Scientist: The target is an Ltp family lipoprotein from the Terrabacteria group.

Target sequence: MANLPTEYKSALNKAYAYSEKMAMSKMGLYNQLTSEYGEKFSPEAAQYAIDNVKADWNSNTLIKARKYQDSMSMSPEAIRDQLTSEYGEKFTQEEADYAIQNLN

Starting binder: DDDDDDDYDDDEELEKRLFYTFQKDFLEKIKEKGKADNPKAKKLVEKIEKAEESGKLDNTEVRLIINRFIANN

Predicted starting complex, target first:
């Protein structure tokens, strides 16, 4: 194993915490890790973290989709928009497609 | 029988950190679009801040409120 800087290990640990507990998207996670209002990791550490975290992004998308449906009575089409929006959840279109196909 | 008393990354702490980031990112985006003096934007920021203090909004709800505001303004 390569010898990693401690900041990279710390960023990866936070990535696991956020992705597992808050059902975040990859890009939402990157934003939280780098934000001056969030975790304040360097871009390099945050990029390492999102590249190496073993998260199920499709599962997270579905969890969020179900939350919008169950808690806010949103239609599937409105949920798709919210899942992919720059100002929403920032999931990819492919992840949103997966989530919408698995909603009921 | 969940015992979370020494977990520094517990769900509540992570949710609070996420909420703070969303609130501040929203303010920066409103400023970038030249809408910082928009009365509707100011009232929305006040509602989000008050909801944060009372614990009545979660992060999913905050993201929805912000996204809908941006789409309509």
């Amino acid at each position: 194993m390569a010898n990693l800087p401690t900041e990279y290990k710390s960023a990866l640990n936070k990535a696991y915490a956020y992705s597992e507990k808050m059902a975040m998207s990859k890009m939402g996670l990157y934003n939280q890790l780098t934000s001056e209002y969030g975790e304040k990791f360097s871009p390099e550490a945050a990029q390492y973290a999102i590249d190496n975290v073993k998260a199920d992004w499709n599962s997270n998308t579905l969890i969020k989709a179900r939350k919008y449906q169950d808690s806010m009575s949103m239609s599937p089409e409105a949920i798709r928009d919210q899942l992919t929006s720059e100002y929403g959840e920032k999931f990819t279109q492919e992840e949103a497609d997966y989530a919408i196909q698995n909603l009921n | 029988d969940d015992d979370d008393d020494d977990d520094y990354d517990d769900d509540e702490e992570l949710e609070k950190r996420l909420f703070y980031t969303f609130q501040k990112d929203f303010l920066e985006k409103i400023k970038e679009k030249g809408k910082a003096d928009n009365p509707k934007a100011k009232k929305l920021v006040e509602k989000i801040e008050k909801a944060e203090e009372s614990g009545k909004l979660d992060n999913t709800e905050v993201r929805l409120i912000i996204n809908r505001f941006i789409a309509n303004n």

Colleague: Every structure and binding effect here is a computed prediction, not a measurement.

Scientist: What happens if the binder changes leucine 14 to tryptophan and threonine 21 to leucine?

Colleague: The pair is predicted to destabilize the complex severely, leaving no reliable placement. Leu14 sat against the target's Ala17, Tyr18, Lys21 and Met22, while Thr21 hydrogen-bonded to its Gln32 and Tyr37 backbone. Tryptophan may be too bulky, and leucine lacks threonine's hydroxyl; either could be responsible.

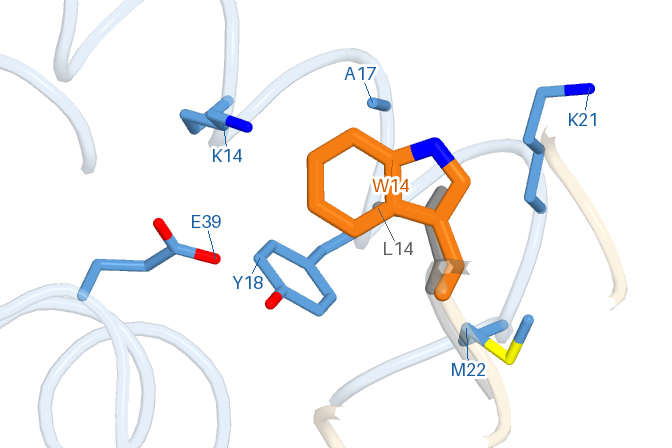
Leucine 14 to tryptophan near target Tyr18 and Met22, with old side chain gray, new orange and target residues blue. Only one of the repeated predictions is pictured each time, with dashes for its possible hydrogen bonds; the text counts only contacts that most of the models share.

Scientist: Leucine 18 to lysine, lysine 29 to alanine and arginine 63 to glutamate?

Colleague: Predicted stability stays level, though the binder sits differently. Position 18 leaves the target's Tyr18, Met22, Met24 and Gln32, and position 29 leaves its Tyr87. A salt bridge to target Glu89 becomes a like-charge pairing. These losses don't explain the even result.

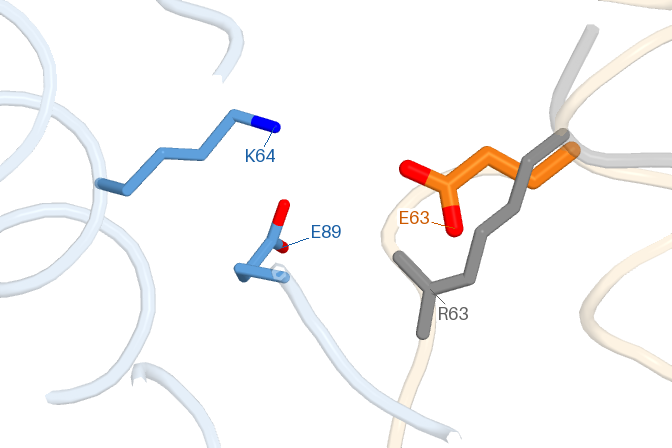
Arginine 63 to glutamate near target Lys64 and Glu89, with the old binder overlaid on the new pose.

Scientist: Aspartate 58 to glycine?

Colleague: No real change is predicted. This loop position gives up its salt bridge to target Lys67, which therefore seems dispensable.

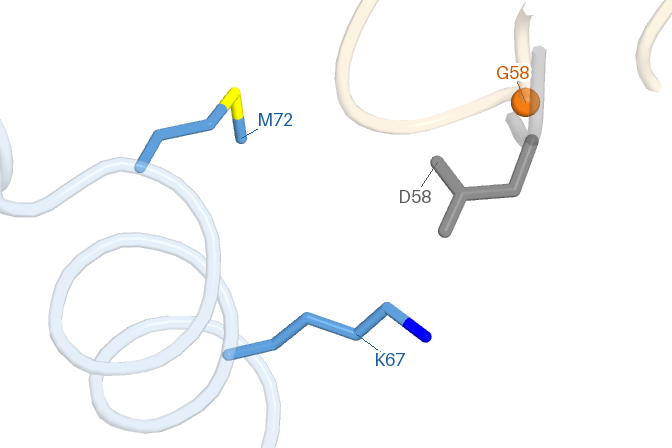
Aspartate 58 to glycine near target Lys67 and Met72.

Scientist: How about tyrosine 20 to glutamine?

Colleague: The predicted effect is neutral. The first-helix ring rested against target Tyr37, which glutamine only grazes. Gains elsewhere, including a salt bridge from binder Asp11 to target Lys21, may compensate.

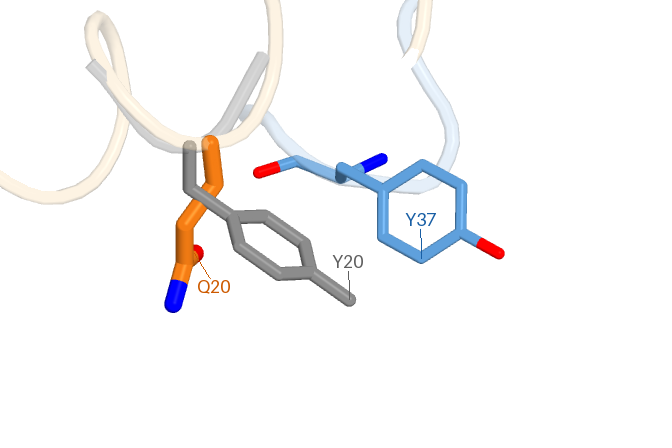
Tyrosine 20 to glutamine beside target Tyr37.

Scientist: Aspartate 9 to glutamate, glutamate 15 to alanine and lysine 29 to methionine?

Colleague: This candidate is predicted to be about as stable, in another pose. Position 9 loses its salt bridge to target Lys14 and its backbone hydrogen bond to Lys21. Position 29 leaves target Tyr87, and Ala15, whose predecessor brushed target Met22, now meets that ring.

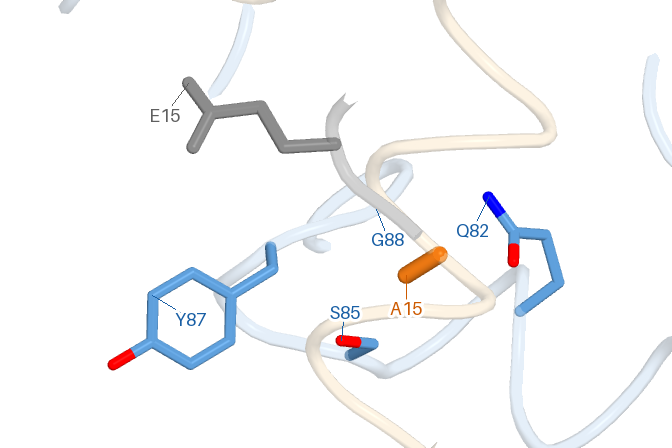
Glutamate 15 to alanine near target Tyr87, with the old binder overlaid on the new pose.

Scientist: Leucine 18 to serine, lysine 24 to leucine and asparagine 67 to histidine?

Colleague: Together they are predicted to destabilize the complex greatly, and no trustworthy pose emerges. Leu18 covered a largely hydrophobic target patch, Lys24 lay against target Tyr37, and Asn67 hydrogen-bonded to target Gln82 and Ser85. Serine is small and polar for that patch, and histidine may misalign those bonds, but no edit is isolated.

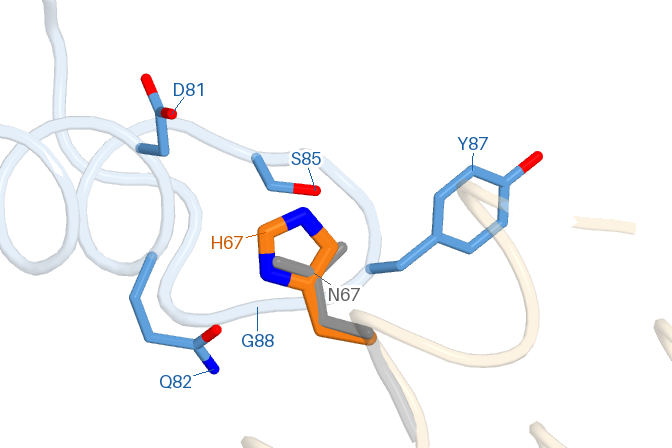
Asparagine 67 to histidine near target Gln82, Ser85 and Tyr87.

Scientist: Leucine 64 to isoleucine?

Colleague: It makes little predicted difference. This third-helix position keeps the target's Met72, Met74 and Gln82 and adds Tyr68, while binder Asp58 and Arg63 lose their salt bridges. Either hydrophobic shape seems acceptable.

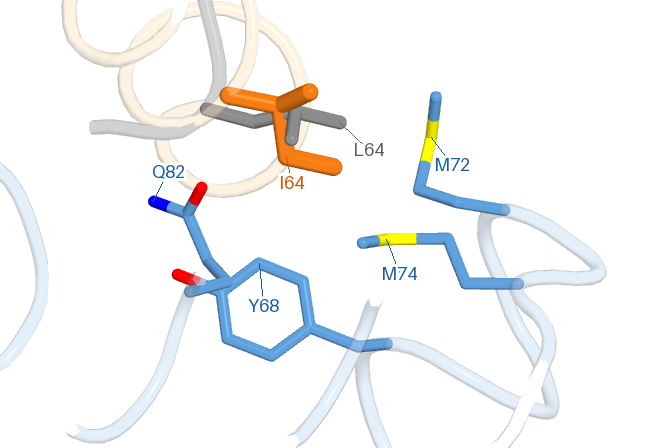
Leucine 64 to isoleucine among target Tyr68, Met72, Met74 and Gln82.

Scientist: Arginine 17 to phenylalanine?

Colleague: That is predicted to destabilize the complex. The salt bridge to target Glu39 disappears, phenylalanine finds no lasting partner, and the binder shifts. A hydrophobic ring probably suits this polar spot poorly.

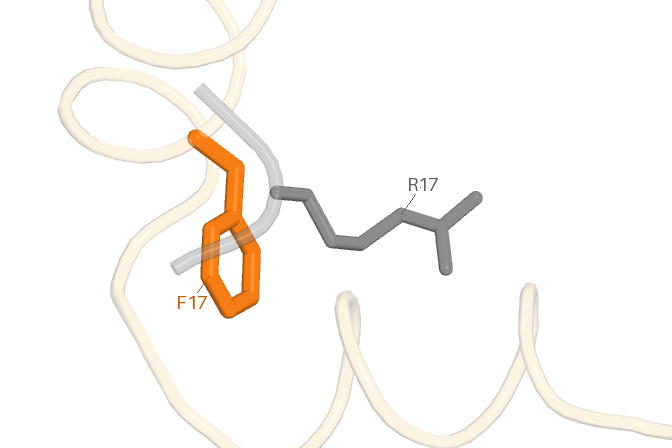
Arginine 17 to phenylalanine, with the old binder overlaid on the new pose and no target residue close enough to draw.

Scientist: Threonine 60 to leucine?

Colleague: The prediction hardly moves. Leucine keeps the target's Lys67 and Tyr68 but loses Met72, and binder Asp58 loses its salt bridge. Extra hydrophobic bulk apparently buys nothing here.

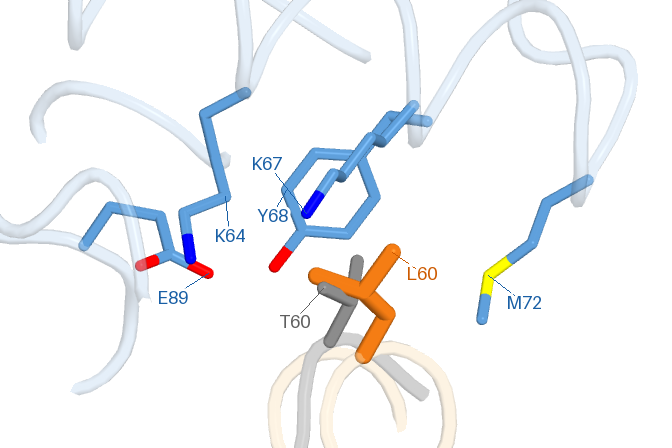
Threonine 60 to leucine near target Lys67, Tyr68 and Met72.

Scientist: And aspartate 11 to glutamate?

Colleague: Stability is predicted to hold steady. The longer acid only skims the target's Lys21 and Met22, where aspartate nestled. Binder Glu15 and Phe22 settle against target Met22 and Tyr87 respectively, perhaps offsetting that.

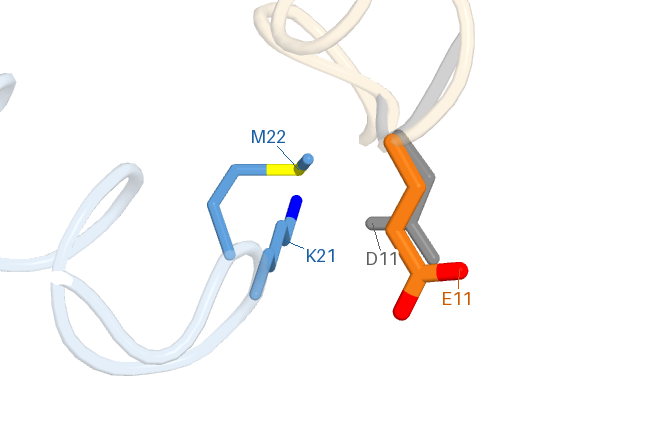
Aspartate 11 to glutamate beside target Lys21 and Met22.

Scientist: Arginine 17 to lysine?

Colleague: It comes out as a predicted tie. Lysine preserves the salt bridge to target Glu39 but lies near the similarly charged target Lys14. The starting design remains the running best.

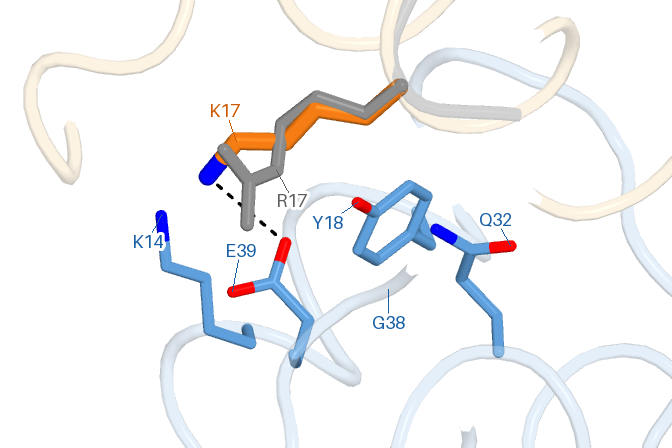
Arginine 17 to lysine near target Lys14 and Glu39.

Scientist: Aspartate 25 to glutamate?

Colleague: This edit is predicted to stabilize the complex, and it carries forward. Both acids hydrogen-bond to target Asn31, so that contact doesn't explain the gain. Elsewhere, binder Thr60 gains a hydrogen bond to target Lys64 and Leu64 reaches target Tyr68, though Arg63 loses its backbone bond to target Gln82. The longer side chain may let the binder seat better.

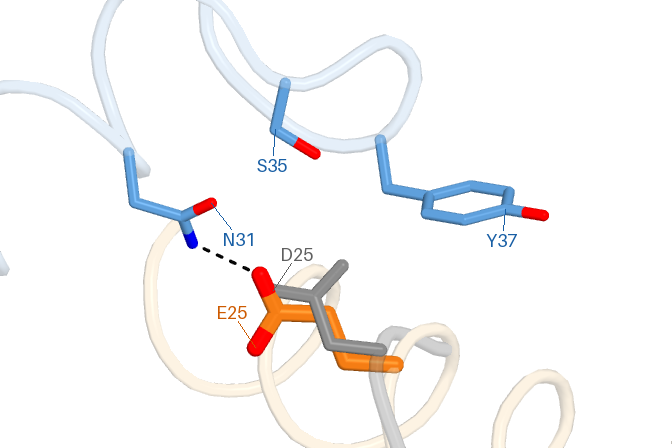
Aspartate 25 to glutamate near target Asn31, Ser35 and Tyr37.

Scientist: Arginine 17 to glutamine, tyrosine 20 to threonine and isoleucine 70 to leucine?

Colleague: The trio is predicted to stabilize the complex further and becomes the running best. Gln17 gives up the salt bridge to target Glu39 but also removes a positive charge near target Lys14. Thr20 mostly withdraws from target Tyr37, which binder Glu25 now leans against, and Leu70 retains target Tyr87. Charge relief may help, but the credit can't be divided.

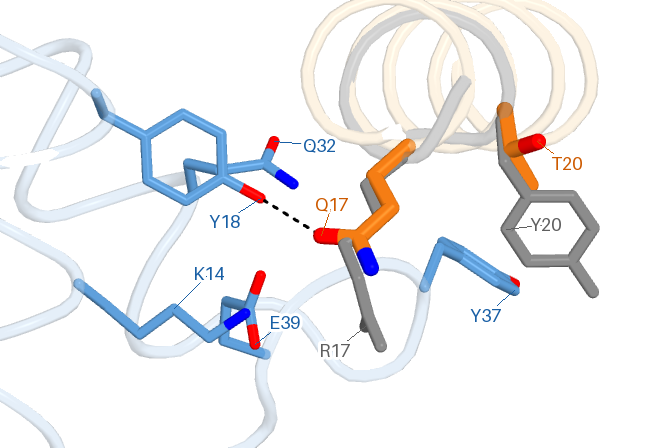
Arginine 17 to glutamine and tyrosine 20 to threonine near target Lys14, Tyr37 and Glu39.

Scientist: Glutamate 25 to aspartate with isoleucine 30 to valine?

Colleague: Here the edits are predicted to destabilize the complex sharply. Glu25 reached the target's Asn31, Ser35 and Tyr37; aspartate keeps only Asn31. That fits the earlier preference for length. Position 30 has no persistent target contact either way, but valine could affect the binder's own fold.

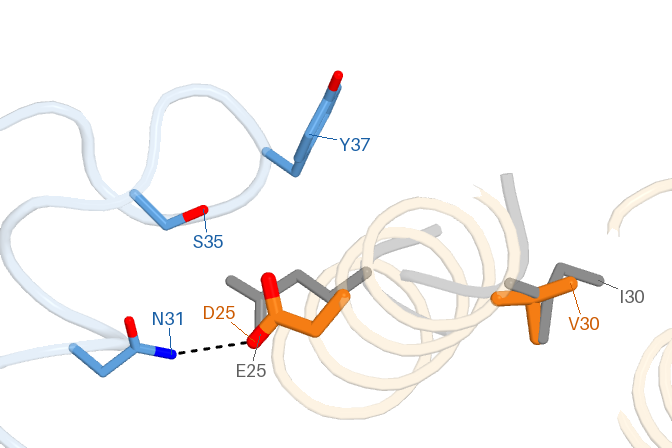
Glutamate 25 to aspartate and isoleucine 30 to valine, with target Asn31, Ser35 and Tyr37.

Scientist: Aspartate 10 to glutamate and glutamate 61 to asparagine?

Colleague: Predicted stability is essentially unchanged. Position 10 stays peripheral, near target Lys21, and position 61 still rests on target Met72, apparently without needing a charge. Binder Asp11 loses target Met22.

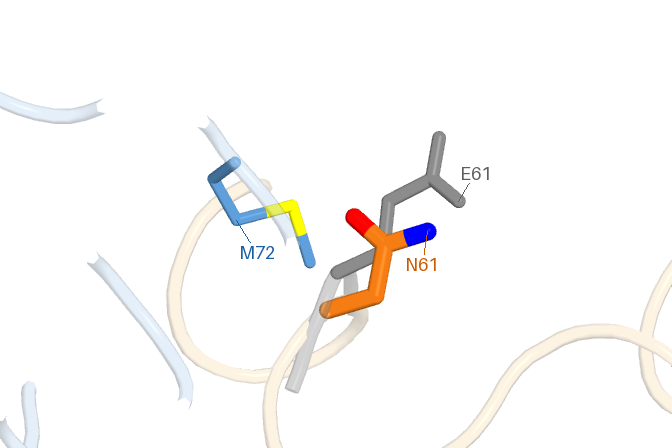
Glutamate 61 to asparagine beside target Met72.

Scientist: Threonine 60 to aspartate?

Colleague: No net gain or loss is predicted. Aspartate adds salt bridges to the target's Lys64 and Lys67 but approaches its acidic Glu89, and binder Leu64 loses target Met72. These effects may cancel.

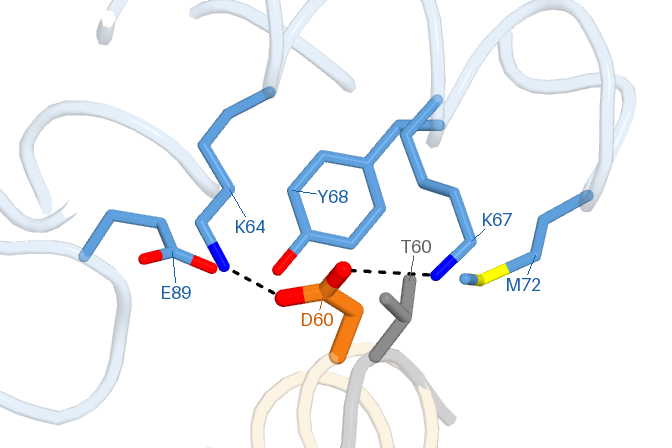
Threonine 60 to aspartate near target Lys64, Lys67 and Glu89.

Scientist: Asparagine 59 to serine and glutamate 61 to glutamine?

Colleague: These are predicted to stabilize the complex, so both are kept. Position 59 still has no sustained target contact, and position 61 stays on target Met72. Nearby, binder Asp58 regains its salt bridge to target Lys67, and Thr60 gains contact with target Lys64 and Met72, although binder Leu64 slips off that methionine. The helix may settle differently, but neither edit is isolated.

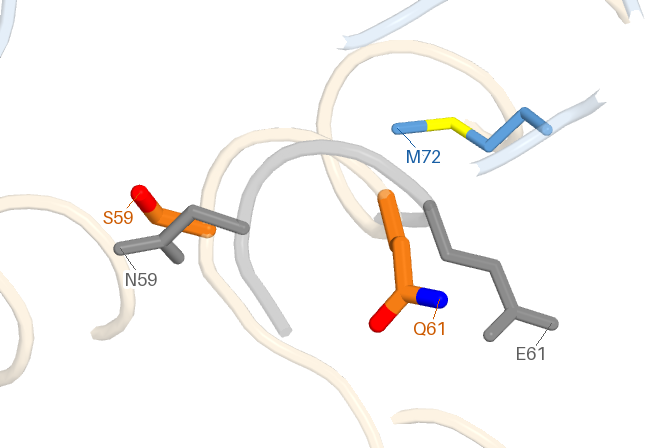
Glutamate 61 to glutamine and asparagine 59 to serine, with target Met72.

Scientist: Which design is best overall?

Colleague: That candidate, with Gln17, Thr20, Glu25, Ser59, Gln61 and Leu70. It is predicted to form a far more stable complex than the start, with a confidently modelled interface.

Final binder: DDDDDDDYDDDEELEKQLFTTFQKEFLEKIKEKGKADNPKAKKLVEKIEKAEESGKLDSTQVRLIINRFLANN

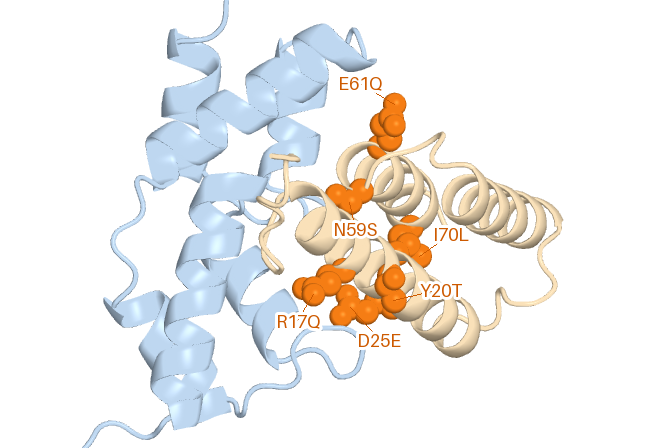
The final complex, with target pale blue, binder pale orange and changed side chains as orange spheres.

Scientist: What does this target want from a binder?

Colleague: The predictions favor two helices mixing hydrophobic contact with hydrogen bonds. On the first, Leu14 and Leu18 cover the target's Tyr18 and Met22, and Thr21 bonds to its Gln32. The clearest preference is glutamate at 25, long enough to reach target Ser35 and Tyr37. Position 17 accepts polar side chains, charged or not.

On the third helix, position 64 takes leucine or isoleucine against target Met74, Asn67 bonds to target Gln82 and Ser85, and Leu70 meets target Tyr87. Position 60 is tolerant, and Ser59 with Gln61 is favored as a pair.

The predictions argue against phenylalanine at 17 and shortening Glu25. Changes at 14, 21, 24, 30 and 67, and serine at 18, call for caution, though they fared badly only in combinations. Added salt bridges alone do not ensure a more stable predicted complex.